Shaping a nanobody against a Hymenobacter DUF2750 protein

This site on a DUF2750 domain-containing protein from Hymenobacter mixes aromatic and aliphatic side chains with lysines and carboxylates. The chemical problem is to cover the nonpolar surface without depriving the neighboring charges of water or a partner.

The target sequence is: MEYNPNPIEVDKVSALKPFDRYKYTIKKVADFELIYTLVHEDGTWALAEVEGKTIVSLWPAAVYAQANAADVWADYQTPAISLDELLSTRLESFDENGFLINVFSKLGKTGFIVSSDEFRADLEEELENY

The starting nanobody is: QVQLVESGGGLVQAGGSLRLSCAVSGRTDDIYYMGWFRQAPGKEREFVATIYWESTHTLYADSVKGRFTISRDTAKNMVFLQMNSLKIEDTALYYCAVSDDDDLGLFLSSGSGVYWGQGTQVTVSS

Structure prediction before any mutation:
Amino acid sequence: MEYNPNPIEVDKVSALKPFDRYKYTIKKVADFELIYTLVHEDGTWALAEVEGKTIVSLWPAAVYAQANAADVWADYQTPAISLDELLSTRLESFDENGFLINVFSKLGKTGFIVSSDEFRADLEEELENY
Amino acid sequence: QVQLVESGGGLVQAGGSLRLSCAVSGRTDDIYYMGWFRQAPGKEREFVATIYWESTHTLYADSVKGRFTISRDTAKNMVFLQMNSLKIEDTALYYCAVSDDDDLGLFLSSGSGVYWGQGTQVTVSS
């Protein structure tokens, strides 16, 4: 089931500090079992760099990812990744490529940046509540 | 005003270990990132490791990952760097740093809101 927050929630959540948006993301991804990113129709993933570290950006709902489809990423799509695919395949692939995860960024600002191992651990811990 | 005092530097043979400590005092209620940078002679200062104050999330420079471990003691306002399997190229002046901004990029780039200690020398000999 896809999570679609209303505009009031979008405004309030987007105003939170990076770590609070991270905690929101952990809870929503564990609950709805989907996470979103930006990918060009040719299959190219949207990547960025913070001080020499390559980052991949993830969001807890399509509306948040779409808000970041700007500038060089203006024509990118917001595909969903299932929680099962994230935990079984994607996090390992990110780690193998040396990527960090930029959780819930906003235009011009990074989100909370974590390693794949930390993101997995936090998600698995939240899943214990279900 | 935030004050940072590093300790634990010294001379050590390659393959050895050192533990650095940093005591943070003064205004501490707005600290987000704490960590370590280093500067070798003739080189620019480089990031080593950081820990997020509110949690235990960490980030390491690739050159030290697996050998160095950052930790913190929130009750004592201290951050530590355990350095194992030291190499000659780890020789540098090590700086403790804290940030009053929750933007990791500003911390990594040594931007505004980052405060520094005076540094402690680590020398690794063959």
């Amino acid at each position: 089931m896809e999570y679609n927050p209303n505009p009031i929630e979008v405004d309030k959540v987007s105003a939170l500090k990076p770590f609070d948006r991270y905690k929101y993301t952990i809870k929503k991804v564990a609950d709805f079992e989907l996470i979103y990113t930006l990918v060009h129709e040719d299959g190219t993933w949207a990547l960025a760099e913070v001080e020499g570290k390559t980052i991949v950006s993830l969001w807890p709902a399509a509306v948040y990812a779409q808000a970041n489809a700007a500038d060089v990423w203006a024509d990118y799509q917001t595909p969903a990744i299932s929680l099962d695919e994230l935990l079984s395949t994607r996090l390992e692939s990110f780690d193998e490529n040396g990527f960090l995860i930029n959780v819930f960024s906003k235009l011009g600002k990074t989100g909370f940046i974590v390693s794949s191992d930390e993101f997995r651990a936090d998600l698995e811990e939240e899943l214990e509540n279900y | 005003q935030v004050q940072l005092v590093e300790s634990g530097g010294g001379l050590v043979q390659a393959g050895g270990s050192l533990r650095l400590s940093c005591a943070v005092s003064g205004r501490t209620d707005d600290i987000y990132y704490m960590g370590w940078f280093r500067q070798a002679p003739g080189k620019e200062r480089e990031f080593v490791a950081t820990i997020y104050w509110e949690s235990t999330h960490t980030l390491y420079a690739d050159s030290v990952k697996g050998r160095f471990t950052i930790s913190r003691d929130t009750a004592k306002n201290m951050v530590f760097l355990q350095m194992n399997s030291l190499k000659i190229e780890d020789t540098a002046l090590y700086y403790c740093a804290v940030s009053d901004d929750d933007d990791l990029g500003l911390f990594l780039s040594s931007g505004s809101g980052v405060y520094w200690g005076q540094g402690t020398q680590v020398t690794v000999s063959s």

All structures and effects here are computed, not determined by experiment. Numbering is sequential along each chain, with no antibody scheme, and residues belong to the binder unless assigned to the target. Initially, the CDR2 loop lies against target F19, L100 and F112, while CDR3 reaches target P18, E51 and I113. Each mutant is compared with the parent sequence, the best design up to that point.

The mutant with Y to N at position 32 and Y to L at position 33 is predicted to bind far less strongly. These CDR1 tyrosines only graze target K17 and F112, respectively, yet without them the binder cannot be placed reliably. Such faint contacts do not explain the loss.

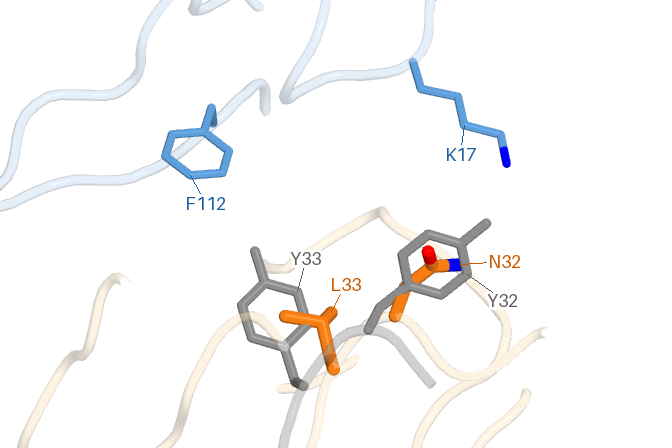
Y to N at position 32 and Y to L at position 33, with old side chains gray, new ones orange, and target K17 and F112 blue. The close-ups each come from a single predicted structure, whose polar contacts are dashed; the description keeps to bonds found in a majority of the models.

Set against the parent sequence, D to E at position 100 with G to V at position 105 gives superior predicted binding. Neither acid at 100 holds a lasting contact. G105 only brushes target V50 and E51, whereas valine rests against target V50 and T110. Added nonpolar contact is the likely benefit, though neither mutation is tested alone. Both are carried forward.

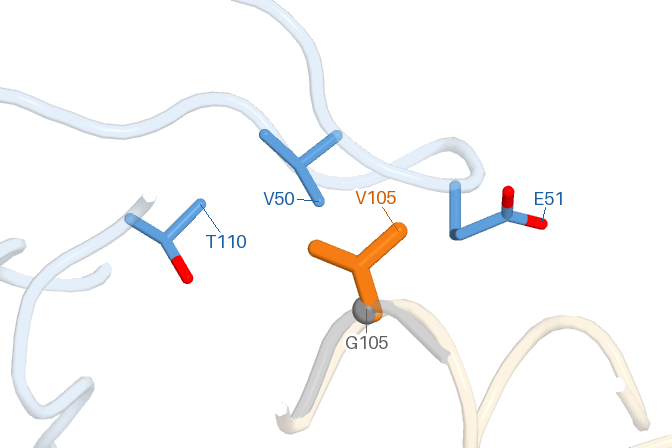
G to V at position 105, with target V50, E51 and T110.

In this model, S to R at position 110 appears to leave binding about the same. Neither side chain engages the target steadily, and the mutation is not kept.

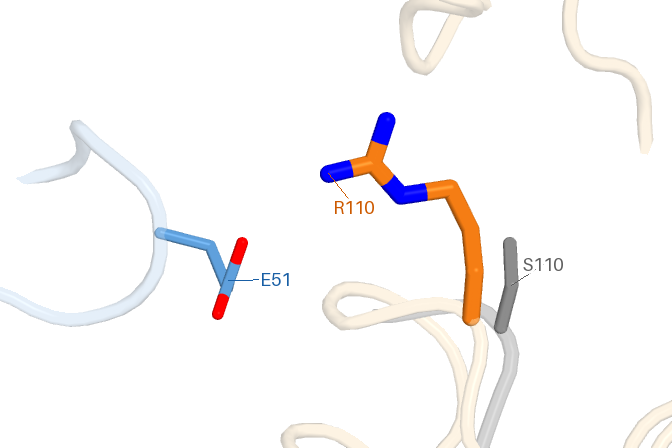
S to R at position 110, with target E51.

H to W at position 57 with L to V at position 59 is expected to leave the nanobody far less able to bind. H57 sits among target F19, F112, V114 and E118 and hydrogen bonds to target D122, while L59 meets target L100. The mutant has no dependable placement, perhaps because tryptophan is too bulky, valine too short, or both.

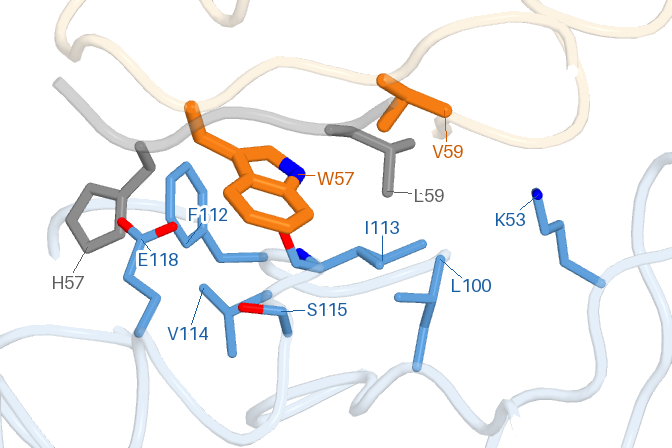
H to W at position 57 and L to V at position 59, with target L100, F112, V114 and E118.

S to Y at position 55 with H to L at position 57 probably loosens modelled binding greatly. S55 and H57 both lie against target F19, and after the change no binding arrangement is convincing. Leucine cannot supply the hydrogen bond to target D122, and tyrosine may crowd the space that serine occupies.

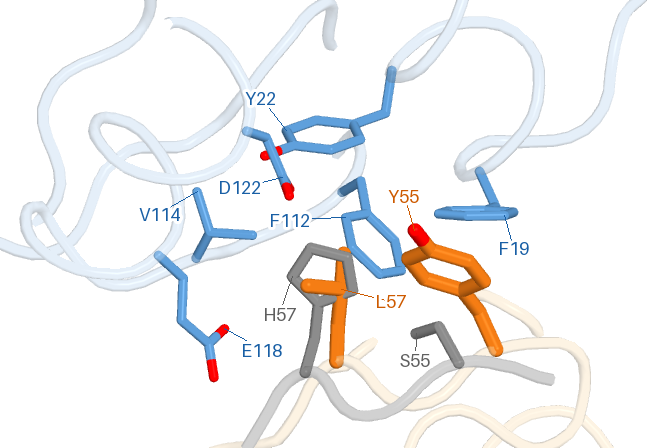
S to Y at position 55 and H to L at position 57, with target F19, F112 and D122.

The mutant combining Y to D at position 32, H to Y at 57, V to T at 105 and S to K at 109 is predicted to bind less strongly. Position 32 loses its faint touch on target K17, while 105 and 109 keep their partners. Y57 retains histidine's contacts and adds target Y22, but E54 and S55 leave target F19, and T58 loses a hydrogen bond to target E118. The larger ring may displace its neighbors.

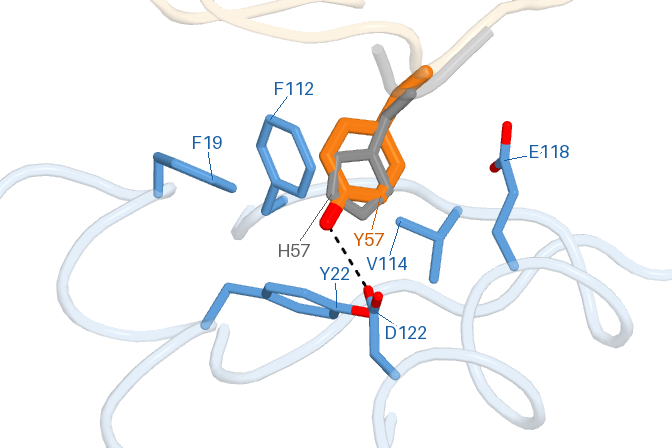
H to Y at position 57, with target F19, Y22, E118 and D122.

Compared with the parent sequence, Y to M at position 52 with T to K at position 58 shows far inferior computed binding. Methionine still meets target F19 and F112, but without an aromatic face. Lysine keeps the backbone hydrogen bond to target E118 while losing threonine's side-chain bond, and H57 leaves target V114. Either mutation could be responsible.

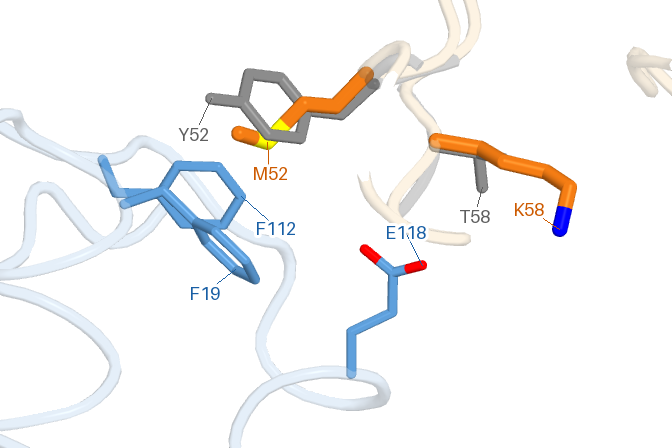
Y to M at position 52 and T to K at position 58, with target F19, F112 and E118.

In this model, S to R at positions 109 and 110, G to E at 111 and S to P at 112 together appear to improve binding. R109 lies against target E51 as serine does, and R110 now brushes it. Positions 111 and 112 still make no stable contact, and T58 loses its side-chain bond to target E118. Positive charge near the glutamate may help, or proline may stiffen the loop, although R110 alone brings no gain. All four mutations enter the parent sequence.

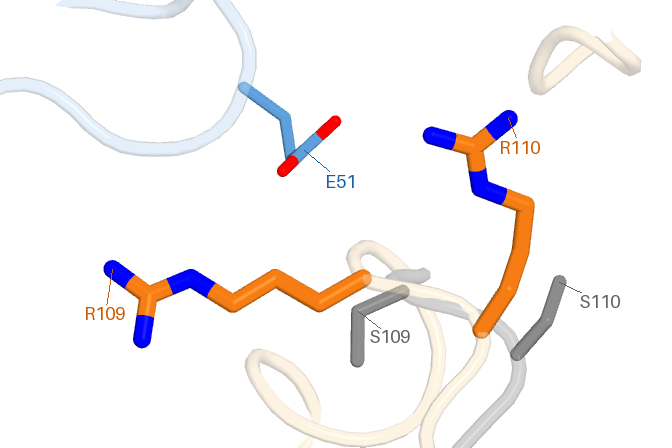
S to R at positions 109 and 110, with target E51.

E to V at position 54 with D to W at position 101 is expected to leave the nanobody about as able to bind. Either residue at 54 only skims target F19, and neither at 101 finds a steady partner, so the added hydrophobic surface seems unused. D103 gains contact with target T110, but the parent sequence stays.

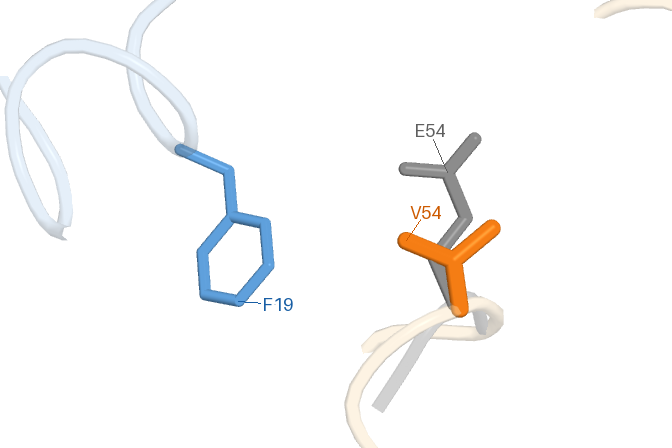
E to V at position 54, with target F19.

Y to G at position 32, T to S at 58, D to L at 103 and L to W at 104 together probably loosen modelled binding. G32 no longer reaches target K17, while S58 keeps the backbone bond. L103 trades a hydrogen bond to target T110 for contact with target I113. W104 spreads from target I113 onto target V50 and T110, both of which V105 loses, suggesting competition for one surface. D102 also leaves target P18, and new contacts from E54 and L59 apparently do not compensate.

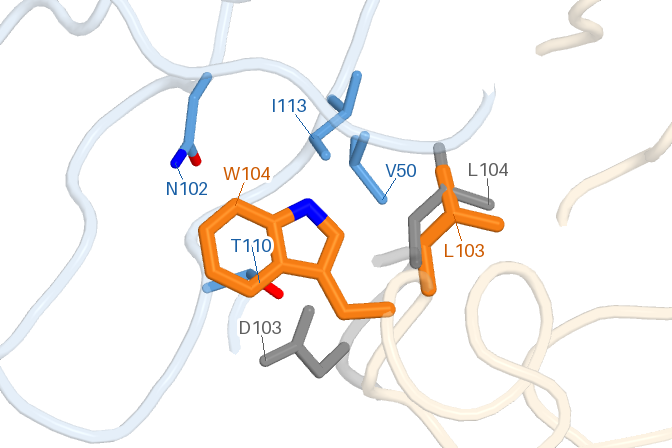
D to L at position 103 and L to W at position 104, with the old binder laid onto the new pose beside target V50, T110 and I113.

The mutant with D to Q at position 102 and L to Q at position 104 is predicted to bind less strongly. Q102 keeps target P18 and adds target K17, while Q104 abandons target I113 to hydrogen bond with the backbone of target G108. The binder shifts: Y52 and L59 gain contacts around target I113, but Y52 and H57 leave target F19, and D103 loses its bond to target T110. A nonpolar residue at 104 may help hold the alignment.

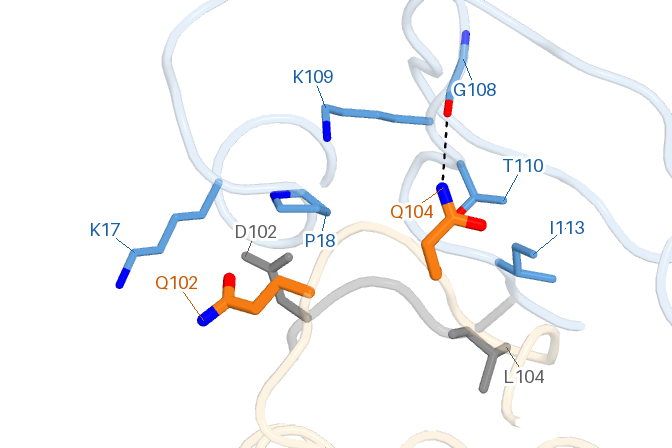
D to Q at position 102 and L to Q at position 104, with target K17, P18, G108 and I113.

Against the parent sequence, Y to I at position 52 with L to M at position 59 gives far inferior predicted binding. Y52 normally meets target F19 and F112, and L59 target L100, but this mutant cannot be positioned with confidence. Branched isoleucine may substitute poorly for a flat ring.

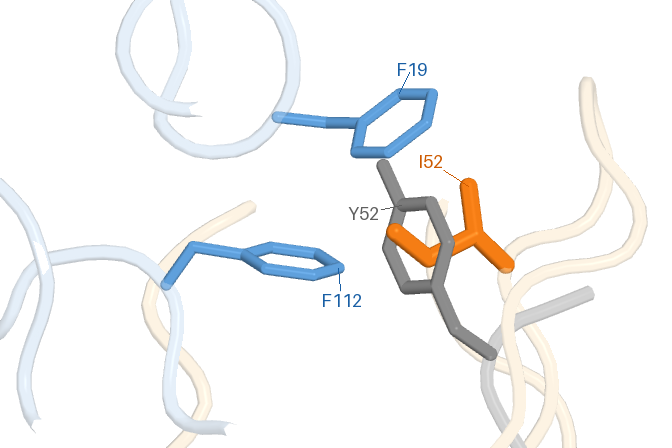
Y to I at position 52, with target F19 and F112.

In this model, T to N at position 58 appears to make binding neither better nor worse. The hydrogen bond to target E118 uses the binder's backbone and survives, which plausibly explains the tolerance. Threonine stays.

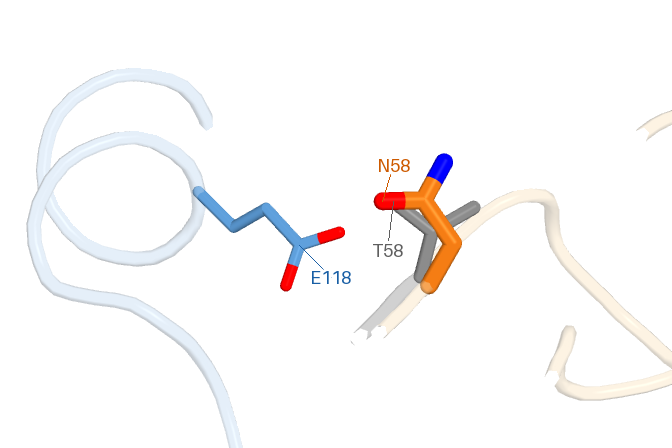
T to N at position 58, with target E118.

L to F at position 59 is expected to leave the nanobody less able to bind. Phenylalanine keeps target L100 and adds target K53, so the contacts alone do not explain the decline. A rigid ring may fit less comfortably than leucine.

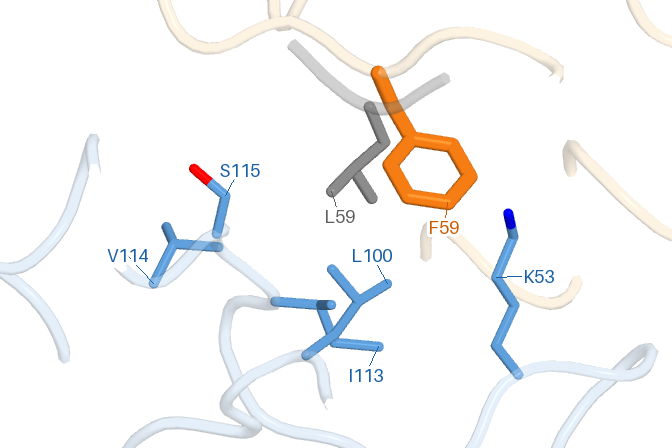
L to F at position 59, with target K53 and L100.

Y to M at position 33, Y to W at 52, L to T at 59 and D to E at 102 together probably loosen computed binding greatly. M33 loses a light touch on target F112, while W52 keeps that residue but loses target F19. T59 and E102 retain their partners, and L108 gains target V50. Failure to span both phenylalanines is one plausible cause.

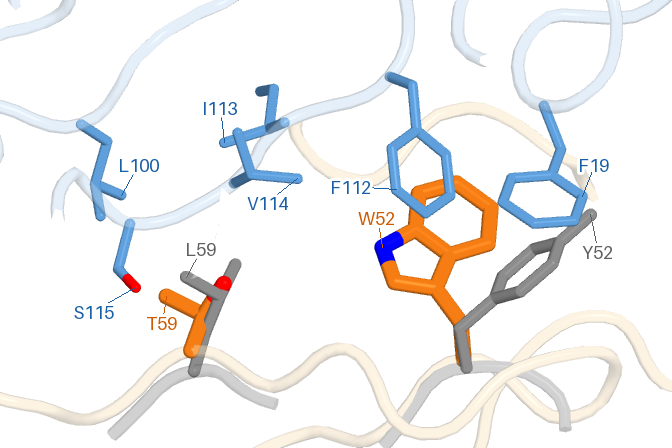
Y to W at position 52 and L to T at position 59, with target F19, L100 and F112.

The mutant with L to V at position 104 is predicted to bind more strongly. Valine preserves the contact with target I113, and L59 gains target V114. The shorter nonpolar side chain may let the binder settle closer to this strand. V104 joins the parent sequence.

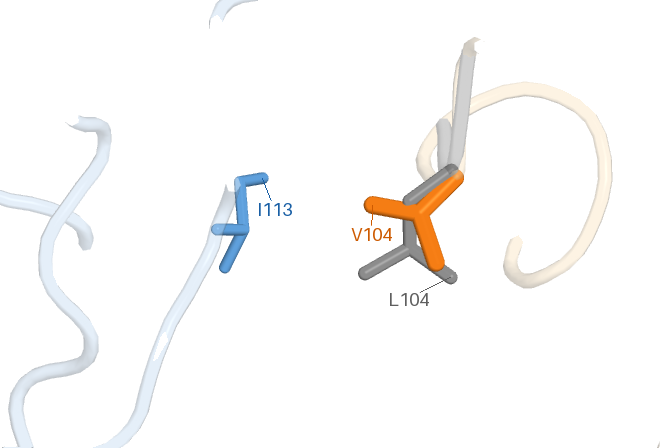
L to V at position 104, with target I113.

Set against that parent sequence, Y to R at position 52 with D to S at position 103 shows far inferior predicted binding. Arginine still meets target F19 and F112, but its charge likely suits them poorly. S103 loses the hydrogen bond to target T110, E54 leaves target F19, and D102 parts from target P18 and K109. New contacts from L108 and R109 to target E51 seem insufficient to compensate.

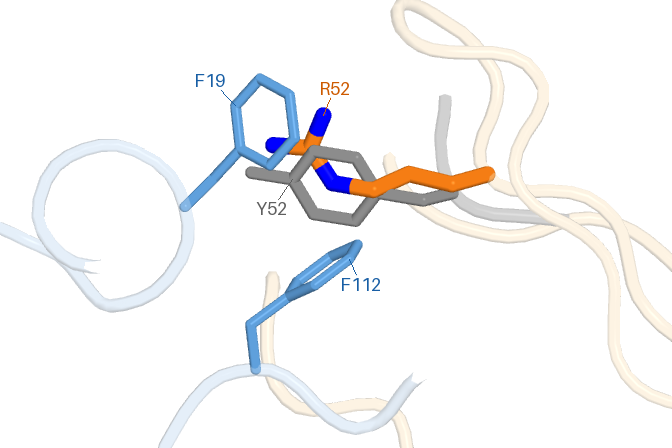
Y to R at position 52, with target F19 and F112.

In this model, Y to F at position 52 with L to T at position 59 appears to worsen binding. F52 keeps both aromatic partners and H57 gains target V114. However, leucine covers target L100, I113 and V114, whereas threonine only grazes target L100. That retreat is a likely cause, though the missing tyrosine hydroxyl may matter too.

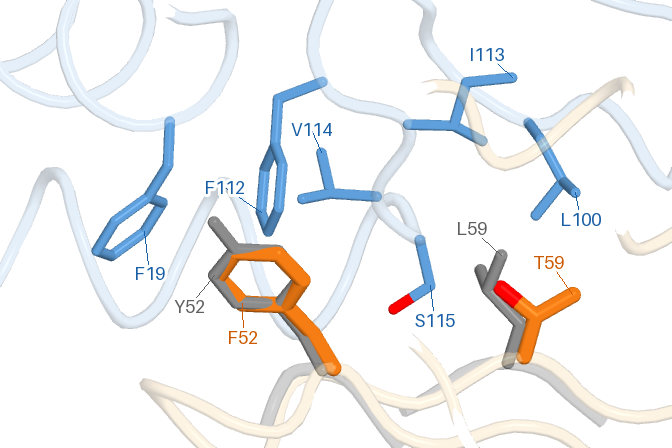
Y to F at position 52 and L to T at position 59, with target F19, L100, F112, I113 and V114.

The best design carries E100, V104, V105, R109, R110, E111 and P112. Its interface is modelled with confidence, and its predicted binding is far better than that of the start.

Its sequence is: QVQLVESGGGLVQAGGSLRLSCAVSGRTDDIYYMGWFRQAPGKEREFVATIYWESTHTLYADSVKGRFTISRDTAKNMVFLQMNSLKIEDTALYYCAVSEDDDVVLFLRREPGVYWGQGTQVTVSS

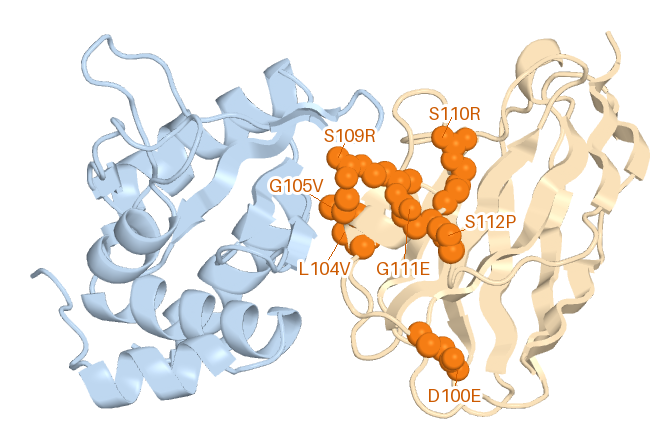
The final complex, with the target pale blue, the binder pale orange and changed side chains as orange spheres.

The predictions favor keeping the CDR2 core: tyrosine at 52 against target F19 and F112, histidine at 57 hydrogen bonding to target D122, and leucine at 59 across target L100, I113 and V114. Every mutant altering these positions fares worse, although only phenylalanine at 59 is tested alone. Position 58 bonds through its backbone and tolerates asparagine.

In CDR3, they favor compact nonpolar side chains, with valine at 104 on target I113 and valine at 105 on target V50 and T110. Around these, the best model pairs D102 with target K109, D103 with target T110, and the arginines at 109 and 110 with target E51. They argue against extra bulk in the core, large or polar residues at 104, and new contacts gained at the expense of existing ones.